# Substitutions in a nanobody designed against YoeB

The target is the bacterial endoribonuclease YoeB: MKKIAFEPEAFEQLGLWTIEDKKIFKKILELIKDIQREPFSGIGKPEALKYELQGYWSRRITDEHRLVYKVEEDLIIILSCKYHYE

The starting binder is a nanobody (VHH) of 121 residues: EVQLVESGGGLVQPGGSLRLSCAASGFTFSSNFMYWVRQAPGKGLEWVSEISSSSGYIKYPDSVKGRFTISRDNAKNTLYLQMNSLRPEDTAVYYCAKLRVTKGPVGLDYRGQGTLVTVSS

Backbone model:
Amino acid sequence: MKKIAFEPEAFEQLGLWTIEDKKIFKKILELIKDIQREPFSGIGKPEALKYELQGYWSRRITDEHRLVYKVEEDLIIILSCKYHYE
Amino acid sequence: EVQLVESGGGLVQPGGSLRLSCAASGFTFSSNFMYWVRQAPGKGLEWVSEISSSSGYIKYPDSVKGRFTISRDNAKNTLYLQMNSLRPEDTAVYYCAKLRVTKGPVGLDYRGQGTLVTVSS
Repeated sequence: MKKIAFEPEAFEQLGLWTIEDKKIFKKILELIKDIQREPFSGIGKPEALKYELQGYWSRRITDEHRLVYKVEEDLIIILSCKYHYE
Repeated sequence: EVQLVESGGGLVQPGGSLRLSCAASGFTFSSNFMYWVRQAPGKGLEWVSEISSSSGYIKYPDSVKGRFTISRDNAKNTLYLQMNSLRPEDTAVYYCAKLRVTKGPVGLDYRGQGTLVTVSS
């Protein structure tokens, strides 16, 4: 089973979801468990990202928010779990 | 507001070296993956390198592996690209970028002017 690493901003986002919307927090945990089971298919409409982000994947948390991750040999790196409006 | 300001480009002969810098502001630089991308004349954008927030994870495409080195100084909010053994095909405008997660497709945010690197004898 692959280990999970959060980039600091993604970890901060996860923590904020426990305050802002616990349903979103729980969904993110469900997605991460499913990614650990099978990184390239499953719930949340897994999508391989293209071109400059080749090797990156996203899954839908909600209509607005995406879980963005990169799959390595023994590690899954979580880069974002919140939509960023500029 | 996010600002990315590239510098260090110029004209260099094949086999030469250049060091690019990117000054970042308007976001928490030390908490984000950072990227270099480039655009050769008449071509699309090409990924050149990526580096994790702690520098513990770094990747290059085969086209630059062994010649280019990405690094960062989180205390100075600055990203670097050391380019050695430059070739004419490395001629491009170079941009630094961060991940952009917005409604719709996920992509890279490269909003600076870029810095031109020309490799020619």

The site spans a strand surface on YoeB and its neighbouring loops and helix. Target Leu49, Leu53, Tyr56, Val68, Ile77 and Leu79 form a largely hydrophobic patch, bordered by target Lys70 and by Glu7, Glu9, Glu52, Glu72 and Glu86. All structures and binding effects described here are computed, and none is measured.

Numbering runs sequentially along each chain, with no antibody scheme. Substitutions are always in the binder, and each design is compared with the parent sequence, the best one up to that point.

1. Asn32Tyr, Leu99Gln and Leu108His replace a hydrogen-bond partner of target Glu9 and two CDR3 leucines that together cover target Glu52, Leu53, Val68 and Leu79. The design is a much poorer predicted binder. It cannot be placed reliably on YoeB; polar side chains over the hydrophobic patch are a plausible cause, though Tyr32 may contribute.

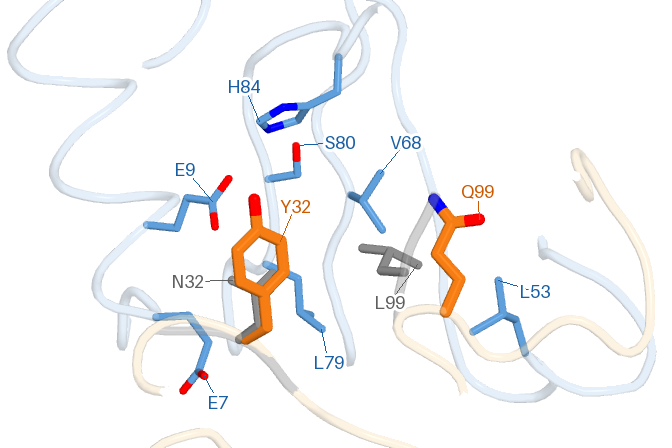
Leu99Gln and Asn32Tyr overlaid on the parent pose, with old side chains gray, new ones orange and target residues, including Glu9, Leu53 and Val68, blue. Here and below, any dashes link polar atoms that lie close in one sampled model; the discussion ignores those that don't recur across predictions.

2. Phe33Met, Lys103Pro and Pro105Glu come together. Phe33 lies against target Glu7, Ile77 and Leu79, Lys103 meets target Tyr83, and Pro105 has no lasting partner. Predicted binding is essentially unchanged, and the parent sequence stays. Met33 touches target Leu79 and hydrogen-bonds through its backbone to target Glu7, while Pro103 keeps the tyrosine contact, so the replacements seem to do comparable work.

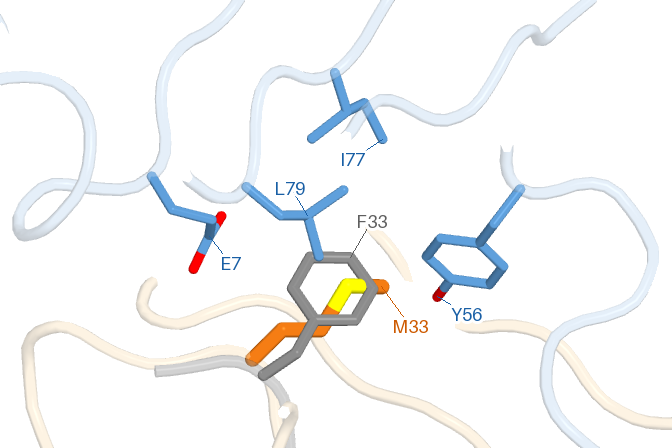
Phe33Met beside target Glu7, Tyr56, Ile77 and Leu79.

3. Glu50Arg and Val101Ile alter two contact points: Glu50 bonds to target Tyr56 and Lys70, while Val101 touches target Val68 and pairs backbones with target His84. The combination is predicted to weaken binding severely. No dependable pose emerges. Arginine would turn a salt bridge with the lysine into repulsion, but its effect is not separated from the isoleucine's.

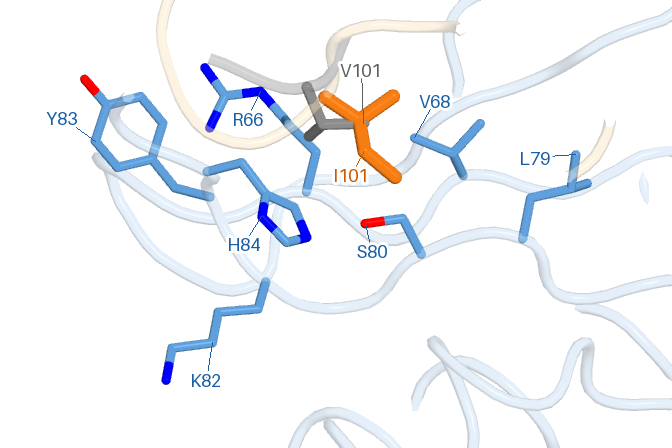
Val101Ile overlaid on the parent pose near target Val68, Tyr83 and His84.

4. Ser31Leu and Ser53Asp change serines flanking target Pro8; the first also touches target Glu9, and the second hydrogen-bonds to target Glu7. This is expected to hurt binding badly. The binding geometry is uncertain, but aspartate would probably put a negative charge against that glutamate in place of a hydrogen-bond donor.

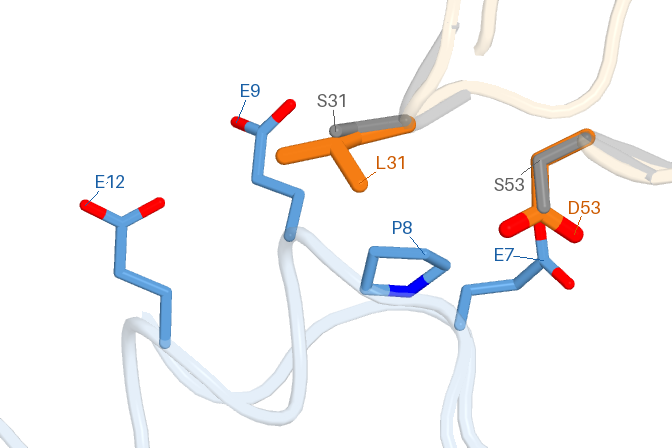
Ser31Leu and Ser53Asp overlaid on the parent pose beside target Glu7, Pro8 and Glu9.

5. Asn32Ser and Phe33Val shorten the side chains that reach target Glu9 and target Glu7, Ile77 and Leu79, respectively. A far poorer predicted binder results, with no trustworthy pose. Valine may be too short, or too branched near the backbone, for a space that accepts phenylalanine and methionine.

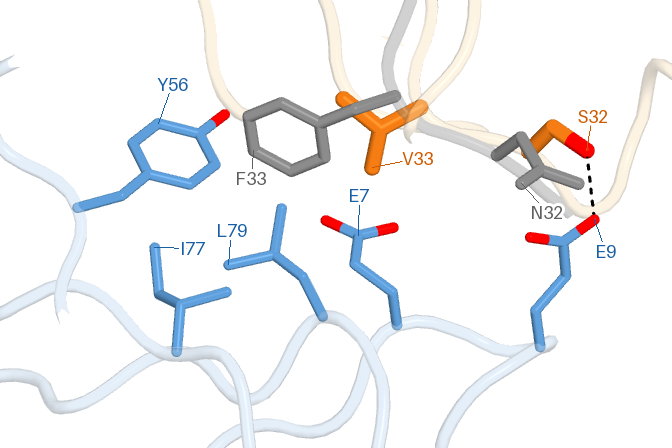
Phe33Val and Asn32Ser with target Glu7, Glu9, Ile77 and Leu79.

6. Ser31Arg, Tyr35Leu and Ser53Met replace both serines around target Pro8 and a tyrosine that leans on and hydrogen-bonds to target Tyr56. They are predicted to impair binding greatly. The complex is poorly defined, perhaps because the hydroxyls that bond to target Tyr56 and Glu7 disappear together.

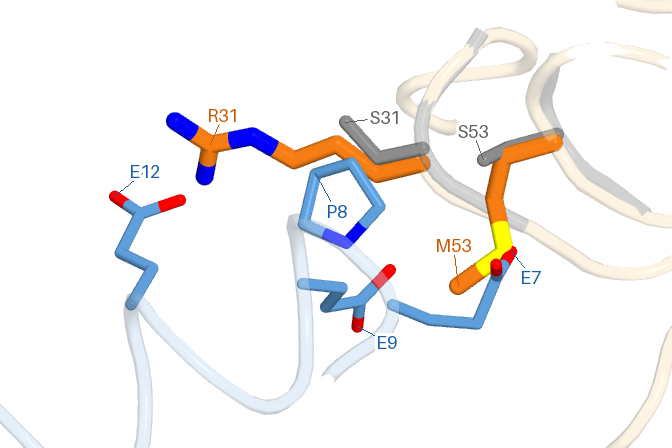
Ser31Arg and Ser53Met overlaid on the parent pose near target Glu7, Pro8 and Glu9.

7. Phe33Met alone removes the ring lying against target Glu7, Ile77 and Leu79. Predicted binding holds level, and the substitution is not adopted. The backbone bond to target Glu7 and the contact with target Leu79 recur as in design 2, suggesting that this position does not need an aromatic ring.

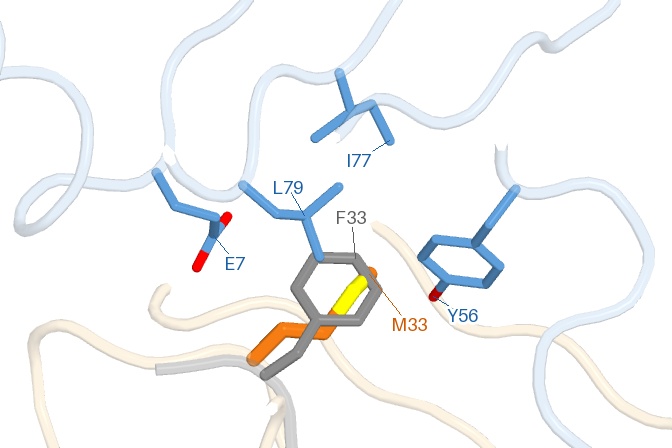
Phe33Met among target Glu7, Tyr56, Ile77 and Leu79.

8. Phe33Val removes that same ring, and Lys103Arg changes the residue resting on target Tyr83. The pair is expected to hurt binding substantially and yields no reliable placement. Lysine to arginine is conservative and design 5 also carries Val33, so valine is the likelier cause, although it is not tested alone.

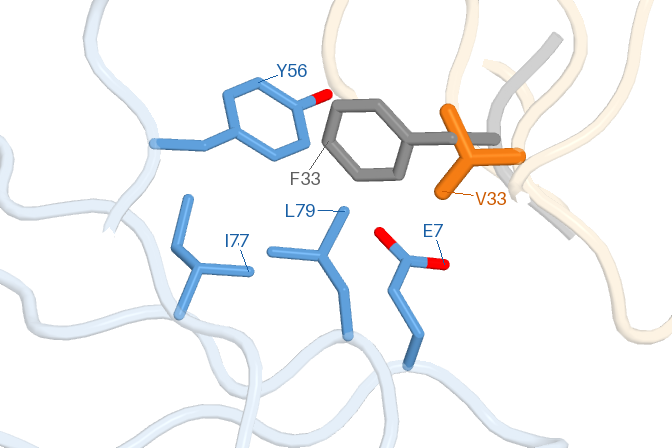
Phe33Val with target Glu7, Tyr56, Ile77 and Leu79.

9. Tyr35Phe, Val101Asn and Gly107Leu alter residues that respectively bond to target Tyr56, meet target Val68 and His84, and graze target Leu53. This design is a poorer predicted binder. Without a settled pose the reason is tentative: a lost hydroxyl, an amide on hydrophobic surface or crowding at 107 could each contribute.

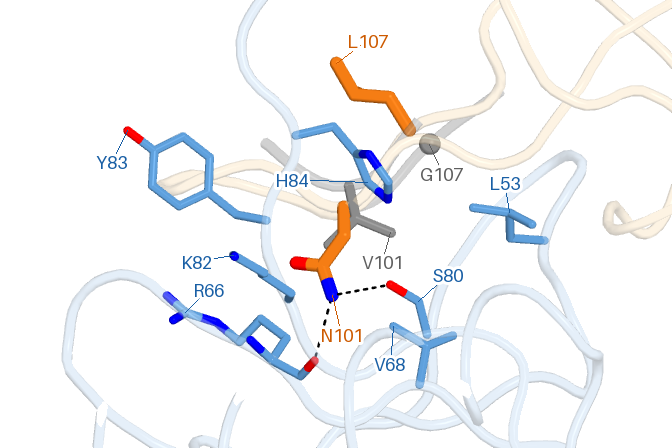
Val101Asn and Gly107Leu near target Leu53, Val68 and His84.

10. Ser31Ala, Asn32Gly and Phe33Met rework the CDR1 stretch facing target Glu7, Pro8 and Glu9, removing the asparagine that bonds to the last of these. The set is predicted to strengthen binding and enters the parent sequence. Ala31 now pairs backbones with target Glu9, Gly32 skims target Glu7, and Met33 makes its backbone bond there. Since Phe33Met alone is neutral, the smaller neighbours presumably matter, perhaps by letting the main chain settle against the target.

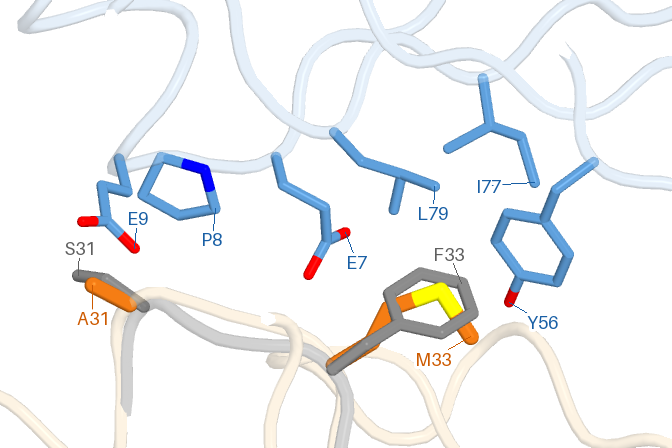
Phe33Met and Ser31Ala with target Glu7, Pro8, Glu9 and Leu79.

11. Leu108Asp puts a carboxylate where leucine covers target Glu52 and Leu53. It is predicted to weaken binding. Asp108 only brushes target Lys50, and binder Tyr35 loses its hold on target Tyr56, despite new polar contacts elsewhere. An acid probably suits neither the target's leucine nor its glutamate.

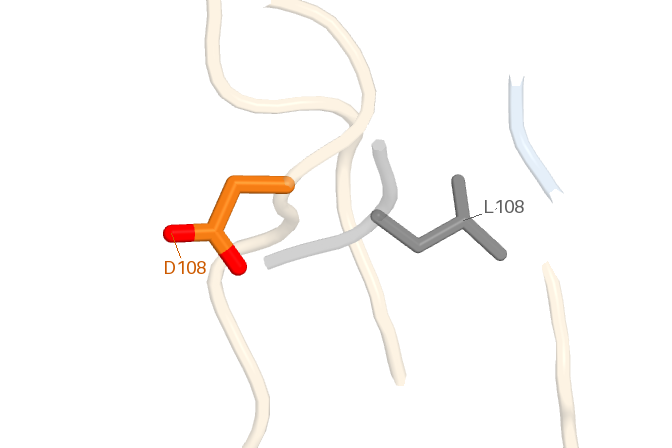
Leu108Asp, with the parent binder overlaid on the new pose.

12. Lys59Val removes a salt bridge to target Glu72, while Gly107Arg adds a side chain where glycine grazes target Leu53. Together they are expected to hurt binding. Arg107 pairs with target Glu52, but Val59 scarcely reaches target Lys70. The new bridge may not repay the old one, or the loop may need glycine's flexibility, which would also fit design 9.

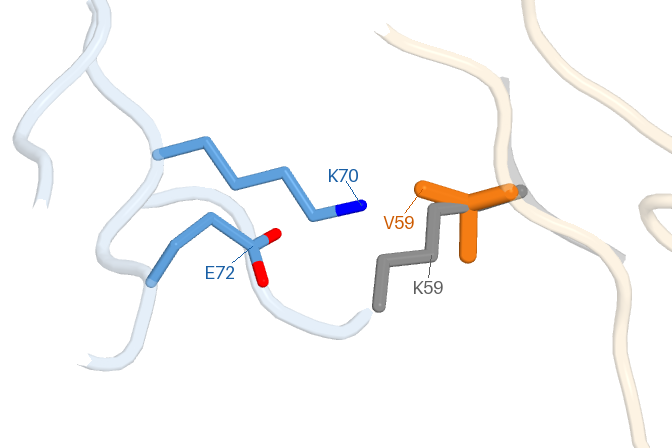
Lys59Val beside target Lys70 and Glu72.

13. Thr102Ser trims a residue touching target Tyr83 and Glu86, and Val106Ile extends one touching target Leu49 and Val68. The result is a better predicted binder, and both substitutions carry forward. Ile106 lies against target Leu49 and Arg66, while Ser102 sits lightly by target Tyr83 and His84. Isoleucine may fill the space better, but either change could be responsible.

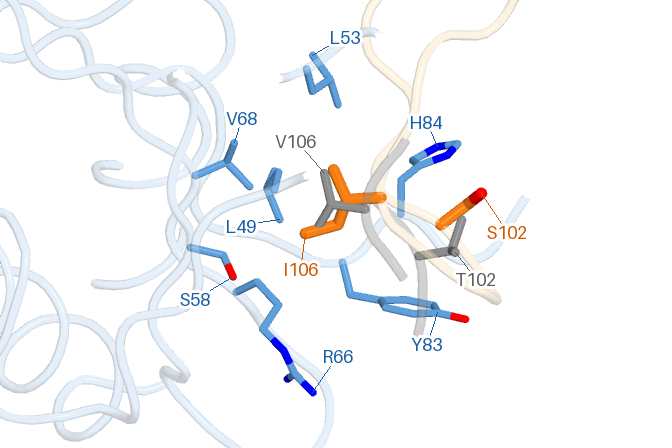
Val106Ile and Thr102Ser with target Leu49, Arg66, Val68 and Tyr83.

14. Met33Ile and Val101Ile change residues whose backbones bond to target Glu7 and His84 and whose side chains meet target Leu79 and Val68. They are predicted to impair binding sharply, leaving no credible pose. Branching at 33 echoes designs 5 and 8, and Ile101 echoes design 3, so both remain suspects.

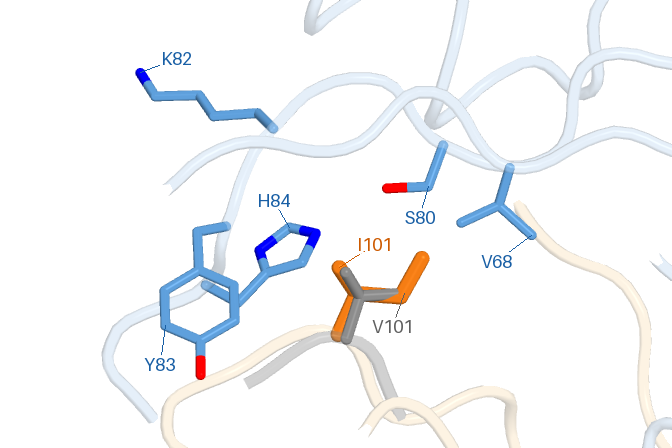
Val101Ile near target Val68, Tyr83 and His84.

15. Asp109Gly removes a CDR3 side chain that has no persistent target contact in the parent sequence. It is predicted to improve binding greatly and is kept. Gly109 has no steady partner either, but binder Lys98 gains a salt bridge to target Glu9, Tyr35 reaches target Leu53, and Leu99 shifts from there to target Val68. The bridge from Lys59 to target Glu72 is lost. The effect looks indirect: glycine may relax the loop, and it removes a negative charge that lies near target Glu86 in the starting complex.

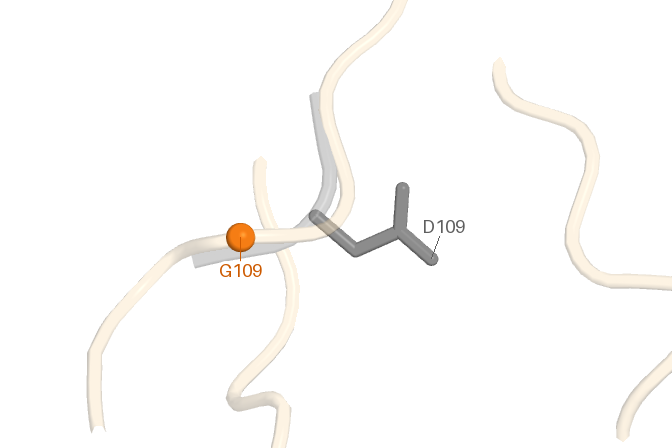
Asp109Gly in the binder.

16. Tyr57Arg, Pro105Asp and Ile106Glu introduce three charges. Tyr57 hydrogen-bonds to target Lys70 and Glu72, Pro105 grazes target Lys50, and Ile106 covers target Leu49, Arg66 and Val68. The design is a much poorer predicted binder. Arg57 and Glu106 do form salt bridges, to target Glu72 and Arg66, but Glu106 also approaches target Glu47 and leaves target Val68. Repulsion and the cost of burying charge may outweigh the bridges.

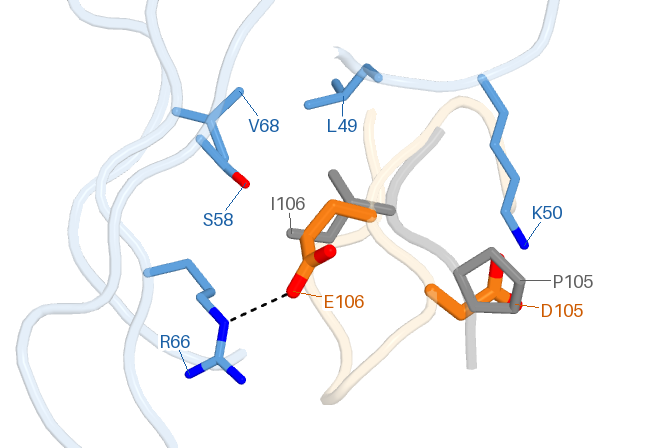
Ile106Glu and Pro105Asp with target Leu49, Lys50, Arg66 and Val68.

17. Leu99Tyr enlarges the residue sitting on target Val68. This single substitution is predicted to weaken binding markedly. Tyr99 lies against target Leu53 and Leu79 instead, while binder Met33 loses target Ile77 and Ser102 loses its bond to the backbone of target His84. The ring is probably too bulky to fit without displacing its neighbours.

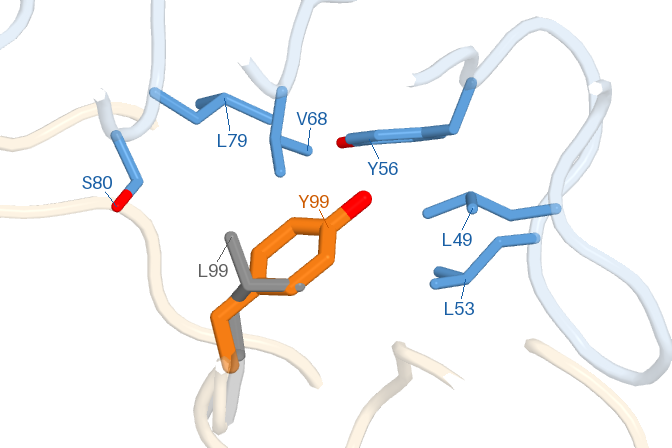
Leu99Tyr among target Leu53, Tyr56, Val68 and Leu79.

18. Ala31Tyr adds a ring to the residue that touches and pairs backbones with target Glu9. Predicted binding is about the same, so alanine stays. Tyr31 keeps the backbone bond and adds contact with target Pro8, suggesting that the main chain matters more here than the side chain.

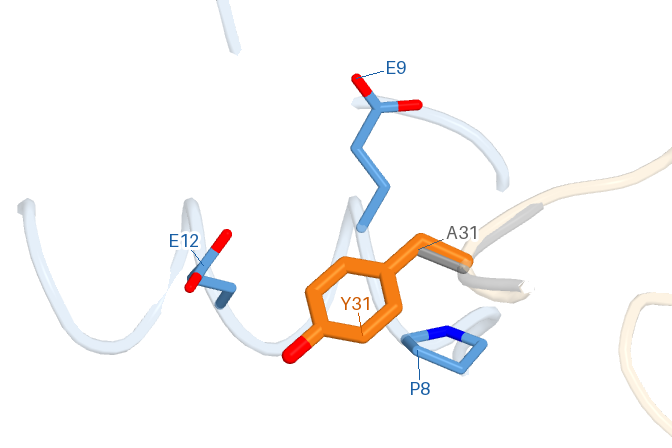
Ala31Tyr beside target Pro8, Glu9 and Glu12.

The best sequence overall is design 15, a far better predicted binder than the start. It carries Ser31Ala, Asn32Gly, Phe33Met, Thr102Ser, Val106Ile and Asp109Gly.

Its sequence is: EVQLVESGGGLVQPGGSLRLSCAASGFTFSAGMMYWVRQAPGKGLEWVSEISSSSGYIKYPDSVKGRFTISRDNAKNTLYLQMNSLRPEDTAVYYCAKLRVSKGPIGLGYRGQGTLVTVSS

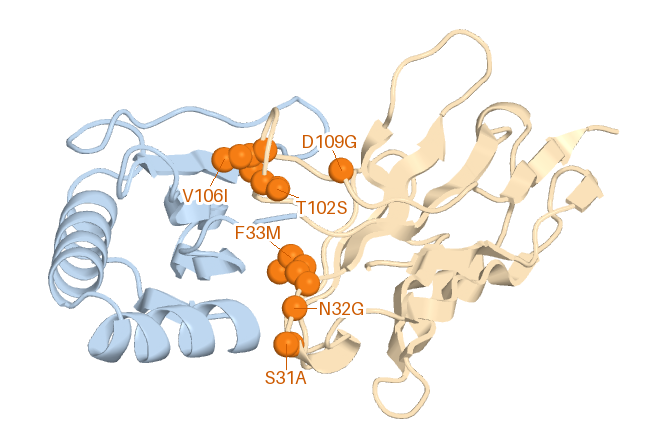
The whole final complex, with the target pale blue, the binder pale orange and side chains that differ from the start as orange spheres.

Against YoeB, the predictions favor aliphatic side chains over the hydrophobic patch: binder Leu99, Ile106 and Leu108, with methionine at 33, where phenylalanine does as well in the starting background. Around these, they favor keeping the polar contacts of Tyr35 and Glu50 with target Tyr56, Ser53 with target Glu7, and Tyr57 with target Lys70 and Glu72. Binder Lys98 and Arg100 supply positive partners for target Glu9 and Glu86.

Backbone hydrogen bonds secure both ends of the modelled interface, from binder 31 and 33 to target Glu9 and Glu7, and from binder 101 and 103 to target His84 and Tyr83. Glycine is favored at 109, and at 32 as part of the CDR1 set, while 31 accepts alanine or tyrosine.

The clearest things to avoid are tyrosine at 99 and aspartate at 108 or 109. Less certainly, because they appear only in combinations, the predictions disfavor valine or isoleucine at 33, glutamate at 106, and replacing Tyr35, Glu50, Ser53, Val101 or Gly107. An added salt bridge does not by itself make a better predicted binder.